# Side-chain replacements in a minibinder against a PqqD family protein

The starting design is a 92-residue minibinder that lies along the strands of its target, a PqqD family protein from Bdellovibrionota. Every structure and effect on binding described here is a computed estimate, presumably reasonable but never measured.

Target sequence: MKLNANIAFNKVNDDEIKVLKLDDDNNVYTLEKYVAHVFEMVSNGDEVPAIKKKISEQLKSKSEKEIDAFLSSTMDEFQKLGFFE

Starting design: MPAGIRRGKGVYLEVPGPDGTVSLIFEVEHIDPVIEELERAERELRASGEEEIPVPAKYAAVNPNASAAVLAEFFELLRRKREEVRRERAAQ

Folding the sequences together gives this model.
């Protein structure tokens, strides 16, 4: 997946990314923790299986089903917000 | 909105930095302290004479998919937003 051309972002630190939509009255979205990590991995071109593997390694106390639900919900929200084409 | 995503109103701004022009994103209520921090960093760089004080990466914006046309669009939005902030401050 690729970032839409109207998206700019700023990695504030390892656990915080600000994403701005240039065509949408400067709405800024603050992504925190694992949501920010997923955003960064998707923006780098990582595929869902690789992202799942990395997130699973970070969230060892979570079941595969919980991680799948988190990734599905996060990716759906990114699409709704128009971050990726 | 899932946990870990917040929405706010933002500012997109270009400023001079140690490695050229830096594009910035921050929330609108933080406009004054951000500008003050960048002005202070520039003064400290000039006063030190030797040391480079980098603009913190936490303000730097990236759009890796920008084309030349999209890039020009970004610069127009930045110029317009800077003028809006200046106008709003003058009205206070």
């Amino acid at each position: 997946m690729k970032l839409n051309a109207n998206i700019a972002f700023n990695k504030v630190n390892d656990d915080e990314i600000k994403v701005l939509k240039l065509d949408d009255d400067n709405n800024v979205y603050t992504l925190e923790k694992y949501v920010a990590h997923v955003f960064e991995m998707v923006s780098n071109g990582d595929e869902v299986p690789a992202i799942k593997k990395k997130i699973s390694e970070q969230l060892k106390s979570k079941s595969e089903k919980e991680i799948d639900a988190f990734l599905s919900s996060t990716m759906d929200e990114f699409q709704k917000l128009g971050f990726f084409e | 909105m899932p946990a870990g995503i917040r929405r706010g109103k933002g500012v997109y701004l270009e400023v001079p930095g140690p490695d050229g022009t830096v594009s910035l994103i921050f929330e609108v209520e933080h406009i004054d302290p951000v500008i003050e921090e960048l002005e202070r960093a520039e003064r400290e760089l000039r006063a030190s004479g030797e040391e480079e004080i980098p603009v913190p990466a936490k303000y730097a914006a990236v759009n890796p998919n920008a084309s030349a046309a999209v890039l020009a669009e970004f610069f127009e939005l930045l110029r317009r937003k800077r003028e809006e902030v200046r106008r709003e401050r003058a009205a206070q």

The binder's first strand and the loop before it pair with the target backbone, with binder Gly4, Arg6, Gly8 and Gly10 hydrogen-bonding to target Glu32, Thr30, Val28 and Asn26, respectively. Binder Ile5 rests in a largely hydrophobic patch between target strand and helices, while binder Tyr12 and Ile25 cover target Ala8 and Leu20. Binder Val62, Asn63 and Asn65 meet the target's N-terminal segment. Each candidate is made from, and compared with, the best design so far, called the parent sequence.

(1) G10E/V11I alters two neighbours in the binder's first strand, where Gly10 bonds to the backbone of target Asn26 and Val11 only grazes target Leu20. The candidate ranks lower and is set aside. It cannot be placed reliably on the target, so its contacts are unknown. Position 10 may need the small size or backbone freedom of glycine, although V11I could also contribute.

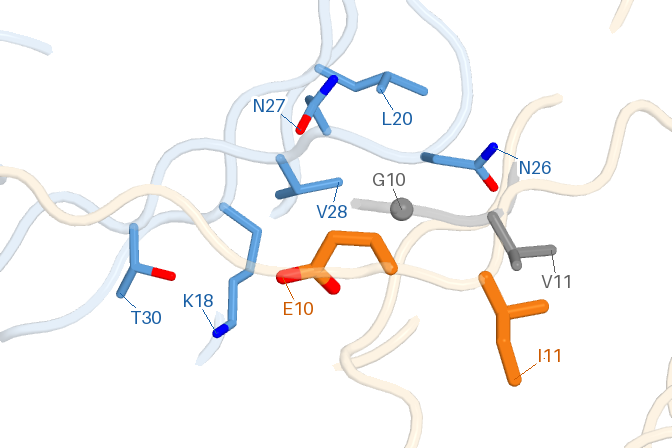
G10E/V11I is shown near target Leu20, Asn26 and Val28, with old side chains in gray, new ones in orange and target residues in blue. In every panel, a dashed line is a polar contact in that particular model; some don't hold up in repeat predictions, and the text doesn't count them.

(2) In G4D/N63A, the binder gives up Gly4, which pairs with target Glu32, and Asn63, which bonds to the backbone of target Ala5 and Ile7 and rests against the latter. The ranking is essentially unchanged, and the parent sequence stays. Asp4 merely brushes target Thr30, Leu31 and Glu32, Ala63 has no lasting contact, and binder Met1 leaves target Leu81. The lost contacts seem dispensable here, unless the two replacements offset each other.

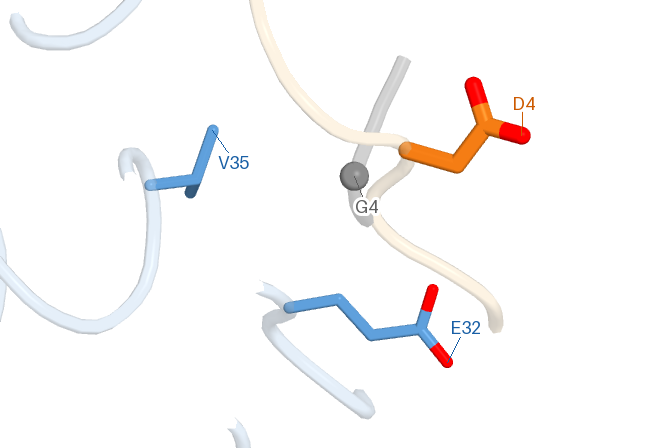
G4D is shown beside target Glu32 and Val35.

(3) R6M/I25L changes two well-connected binder residues. Arg6 lies against target Thr30 and forms a salt bridge with target Glu32, though close to the like charge of target Lys18; Ile25 covers target Ala8, Phe9, Asn10 and Leu20. The result is a poorer predicted binder, with no dependable binding mode. Methionine cannot form the salt bridge, which is a plausible cause, but leucine's different branching may matter too.

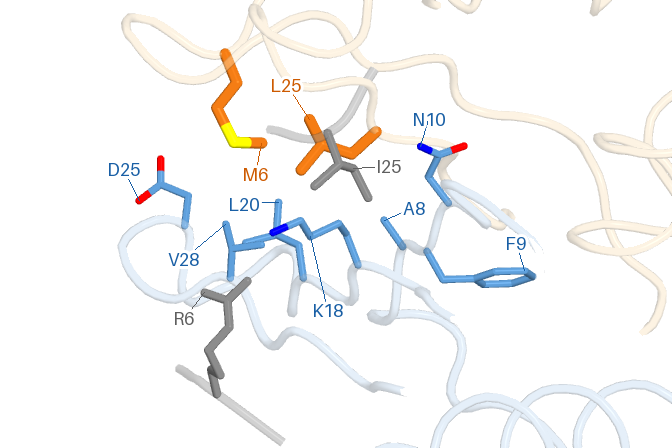
R6M/I25L is drawn with target residues including Phe9, Asn10, Lys18 and Leu20.

(4) R6V/G8P replaces binder Arg6, the partner of target Thr30 and Glu32, along with Gly8, which pairs with target Val28. This candidate ranks lower, and its position on the target is uncertain. Proline lacks the amide hydrogen used in strand pairing and valine has no charge to offer Glu32, so either could undermine the first strand's attachment.

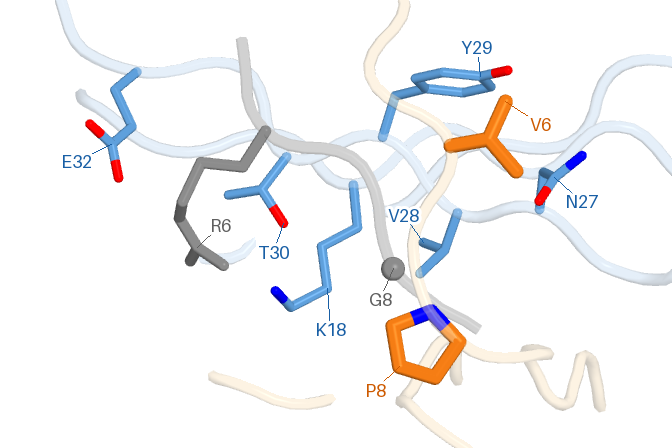
R6V/G8P is laid onto the parent's pose beside target Val28, Thr30 and Glu32.

(5) K58D/L77Y combines replacements in a binder loop and its second helix. Lys58 has a backbone hydrogen bond with target Asn10 and leans on target Val12, whereas Leu77 makes no sustained contact. The modelled interaction gets weaker, and no reliable pose emerges. Charge reversal might disturb the loop, or the larger tyrosine might strain the binder's own fold.

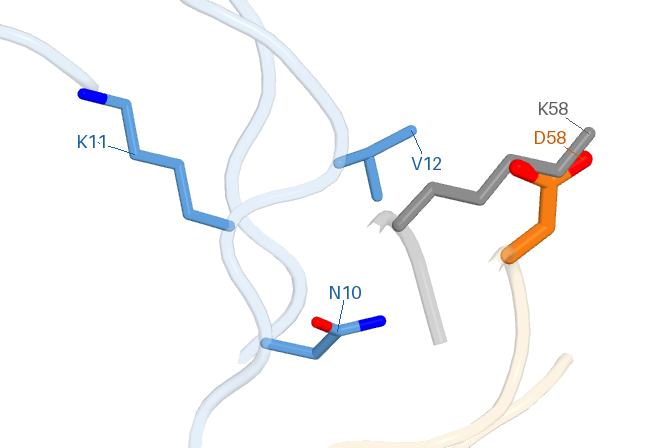
K58D appears next to target Asn10, Lys11 and Val12.

(6) I5T/Y59T puts threonine at two binder sites. Ile5 touches target Tyr29, Leu31, Val35, Glu77 and Leu81, while Tyr59 just reaches target Asn10. The candidate ranks about level with the parent sequence, which is retained. The binder shifts, Thr5 keeps only Leu31, Thr59 has no stable partner, and binder Met1 loses target Leu81. The contacts do not explain why shedding so much packing costs so little.

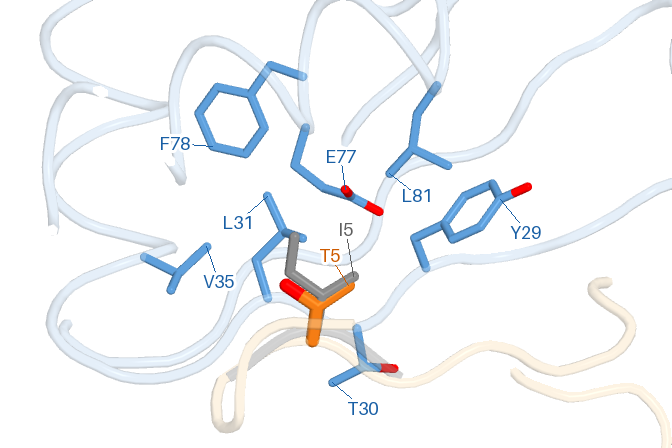
I5T is shown among target Tyr29, Leu31, Val35, Glu77 and Leu81.

(7) G10V/V11M returns to binder Gly10, paired with target Asn26, and Val11, at the edge of target Leu20. The candidate is a poorer predicted binder and lacks a well-defined placement. Valine ordinarily suits a strand, so the result hints that space or backbone geometry matters more than strand preference at position 10, although Met11 clouds that reading.

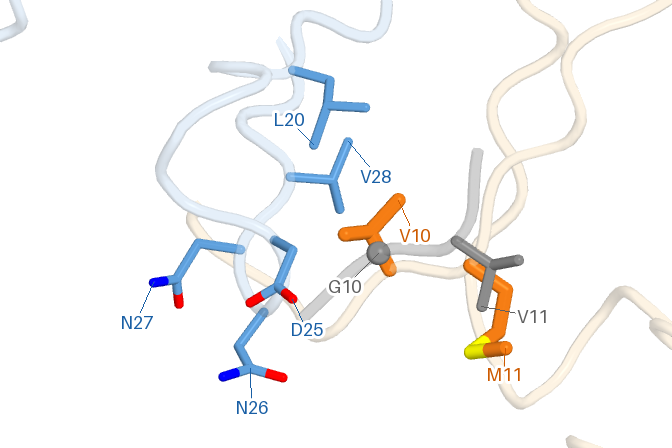
G10V/V11M is drawn near target Leu20, Asp25 and Asn26.

(8) G10N/N65A changes binder Gly10, opposite target Asn26, together with Asn65, which bonds to the backbone of target Leu3. The ranking falls, and there is no trustworthy pose to inspect. Charged, hydrophobic and neutral polar residues at position 10 have now fared alike. This suggests a preference for glycine, though each came with a second replacement.

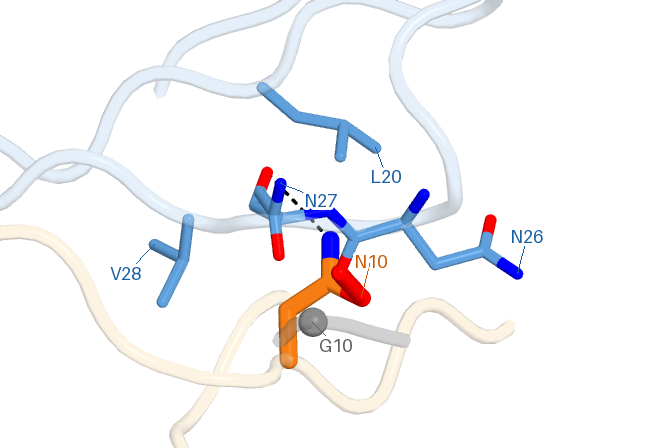
G10N is shown with target Leu20, Asn26, Asn27 and Val28.

(9) G4L/K81N affects binder Gly4, the backbone partner of target Glu32, and Lys81, a second-helix residue without regular target contact. It ranks lower, leaving the starting design as the parent sequence. The complex is too uncertain to yield contacts. Since aspartate was tolerated at position 4, hydrophobic bulk may be the difficulty there; alternatively, asparagine may destabilize the helix.

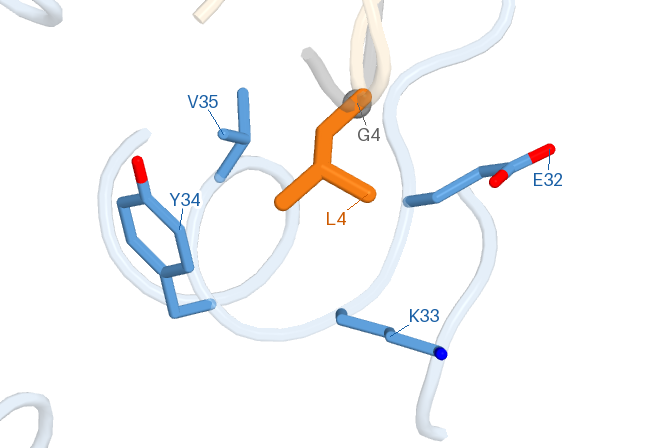
G4L appears beside target Glu32, Lys33, Tyr34 and Val35.

(10) G8A/P33E adds a methyl group at binder Gly8, paired with target Val28, and replaces Pro33, which lies in the binder's first helix without engaging the target. The modelled interaction gets much stronger, and both replacements enter the parent sequence. Binder Ala8 keeps the bond to Val28. Elsewhere, binder Arg7 gains a hydrogen bond to target Asn27, and binder Ala57 a backbone bond to target Asn10. Alanine may steady the strand by limiting its flexibility, and removing proline may favor the helix, but their contributions cannot be separated.

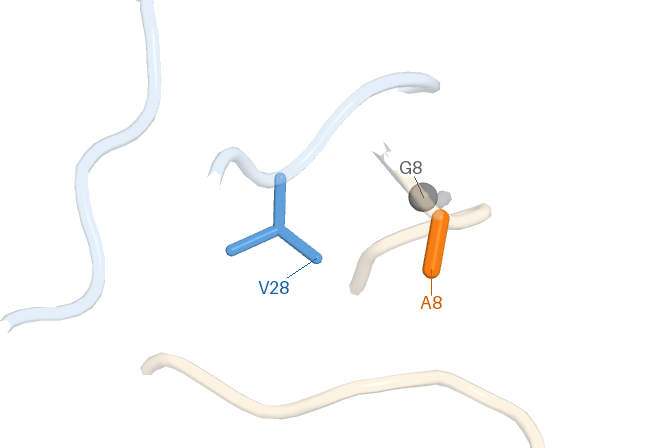
G8A is shown opposite target Val28.

(11) G4W/K58T replaces binder Gly4 and Lys58, which make backbone hydrogen bonds with target Glu32 and Asn10, respectively. The candidate ranks far lower and is dropped. Trp4 retains its backbone bond and spreads over target Glu32, Lys33, Tyr34, Val35 and Phe70, while binder Ile25 gains target Val28. However, Thr58 scarcely reaches Asn10, binder Ala57 and Ala60 lose their bonds to it, and binder Ile5 leaves target Leu81. The large ring may win local packing at the expense of the overall fit, or threonine may reshape the loop.

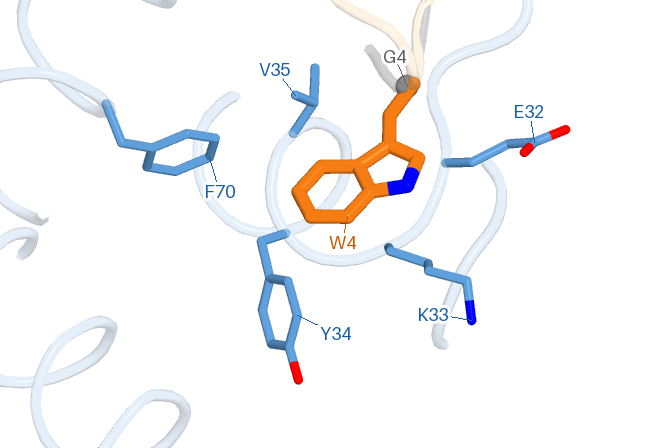
G4W is drawn with target Glu32, Lys33, Tyr34, Val35 and Phe70.

(12) E14Q/P56E involves two binder residues with no persistent target contact, Glu14 in the first strand and Pro56 in a loop. This is a far better predicted binder and becomes the parent sequence. Neither new residue engages the target, but other contacts rearrange. Binder Ser23 gains backbone and side-chain hydrogen bonds with target Asn10, and binder Ile25 settles against that residue, while binder Ala57 and Lys58 lose their bonds to it. The bond from binder Arg7 to target Asn27 also disappears. The benefit is presumably indirect, perhaps through a freer loop or altered charge that lets the second strand sit more closely.

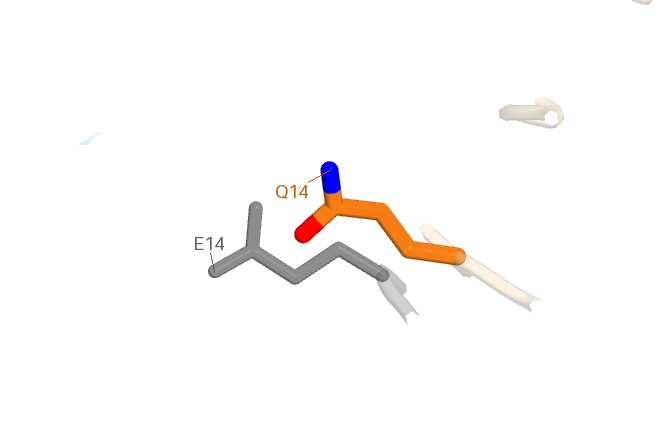
E14Q is shown with no target residue near enough to be drawn.

(13) P2A/R6K changes binder Pro2, which rests on target Glu77, and Arg6, which contacts target Thr30 and Glu32. The modelled interaction weakens. Ala2 makes no lasting contact, and Lys6 keeps only the backbone bond to Thr30, without the packing or salt bridge. Positive charge alone may therefore be insufficient. A need for arginine's reach and broad guanidinium group would also fit the methionine and valine results, although the loss of Pro2 could share the blame.

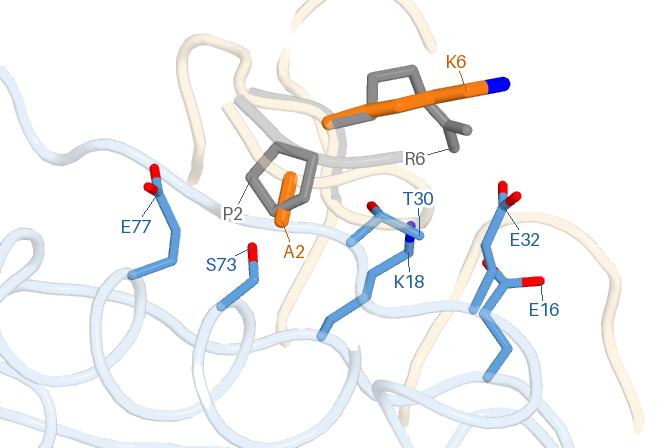
P2A/R6K appears with target Lys18, Thr30, Glu32 and Glu77.

(14) In R7K/A57S, the replaced binder residues are Arg7, lying against target Asn27 and Tyr29, and Ala57, lightly touching target Val12 and Asn13. The candidate ranks below the parent sequence. Lys7 retains both partners and Ser57 still skims Val12, but binder Met1 loses target Leu81. Arginine may cover the tyrosine ring better, though these modest contact changes give no clear explanation.

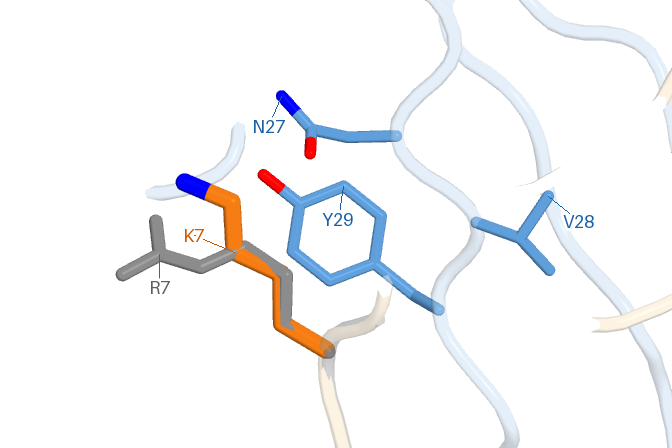
R7K is shown beside target Asn27, Val28 and Tyr29.

(15) S23V/E52A replaces binder Ser23, hydrogen-bonded to target Asn10, and Glu52, a loop residue with no regular target partner. A much poorer predicted binder results. Val23 keeps the backbone bond but has no hydroxyl for the side-chain bond, and Ala52 remains uninvolved. The lost polar contact is the likeliest cause, although an indirect effect of E52A cannot be excluded.

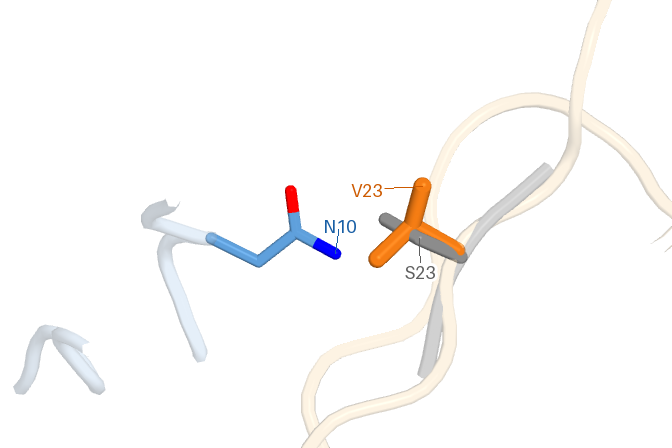
S23V is drawn next to target Asn10.

(16) M1Y/A8D alters binder Met1, which touches target Leu81, and binder Ala8, which pairs with target Val28. The modelled interaction gets much weaker, so neither replacement is kept. Tyr1 lies against target Phe70 instead, while Asp8 preserves the backbone bond. Relocation of the binder's N-terminus may be costly, as may aspartate, a charged and poor strand former, beside a hydrophobic valine.

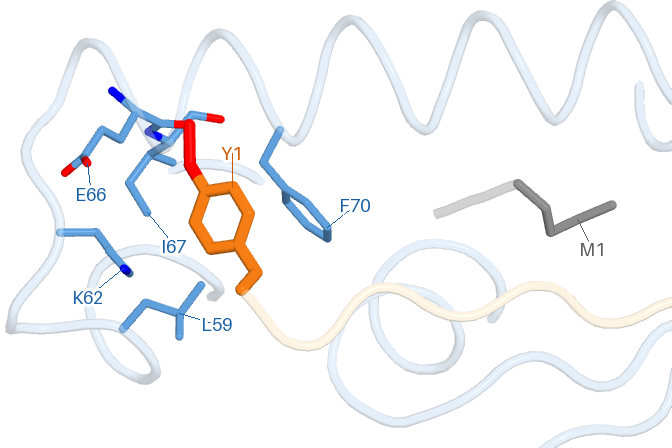
M1Y is shown near target Glu66, Ile67 and Phe70, with the parent binder laid onto the candidate's pose.

The best design overall is candidate 12, which carries G8A/E14Q/P33E/P56E and ranks far higher than the starting design.

Final design: MPAGIRRAKGVYLQVPGPDGTVSLIFEVEHIDEVIEELERAERELRASGEEEIPVEAKYAAVNPNASAAVLAEFFELLRRKREEVRRERAAQ

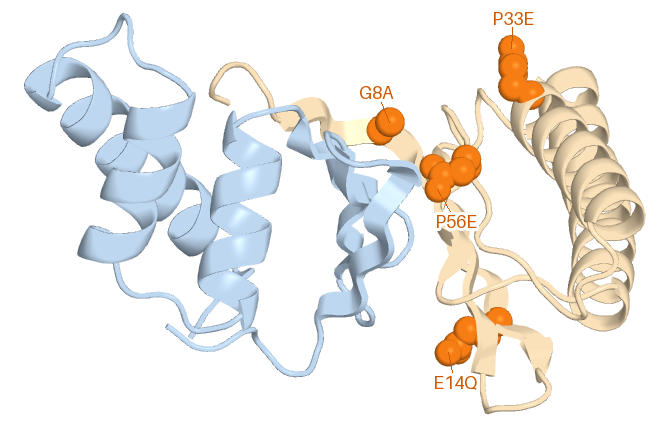
The whole final complex is shown with the target in pale blue, the binder in pale orange and side chains that differ from the start as orange spheres.

The predictions favor a binder that pairs its backbone with the target from Asn26 to Glu32. Along this stretch they favor binder glycine at position 10, alanine at 8, and arginine at both 6 and 7, the former bridging to target Glu32 and the latter lying on target Asn27 and Tyr29. Binder Met1, Pro2 and Ile5 cover the patch around target Glu77 and Leu81, although threonine at position 5 is tolerated in the starting design.

A second favored region centres on target Asn10, which in the best design meets the small polar side chain of binder Ser23, along with Ile25, Ala61 and Asn63. The hydrophobic surfaces of binder Tyr12 and Ile25 cover target Ala8 and Leu20, and the acidic binder Glu27 engages target Lys18 and Thr30. Away from the interface, both gains accompany the exchange of a proline for glutamate.

The predictions disfavor candidates with bulky hydrophobic residues at binder position 4, proline or aspartate at 8, tyrosine at 1, a side chain at 10, or no hydroxyl at 23. Because every replacement is tested alongside another, these preferences remain inferences, but together they favor well-seated strands and specific polar contacts over added bulk.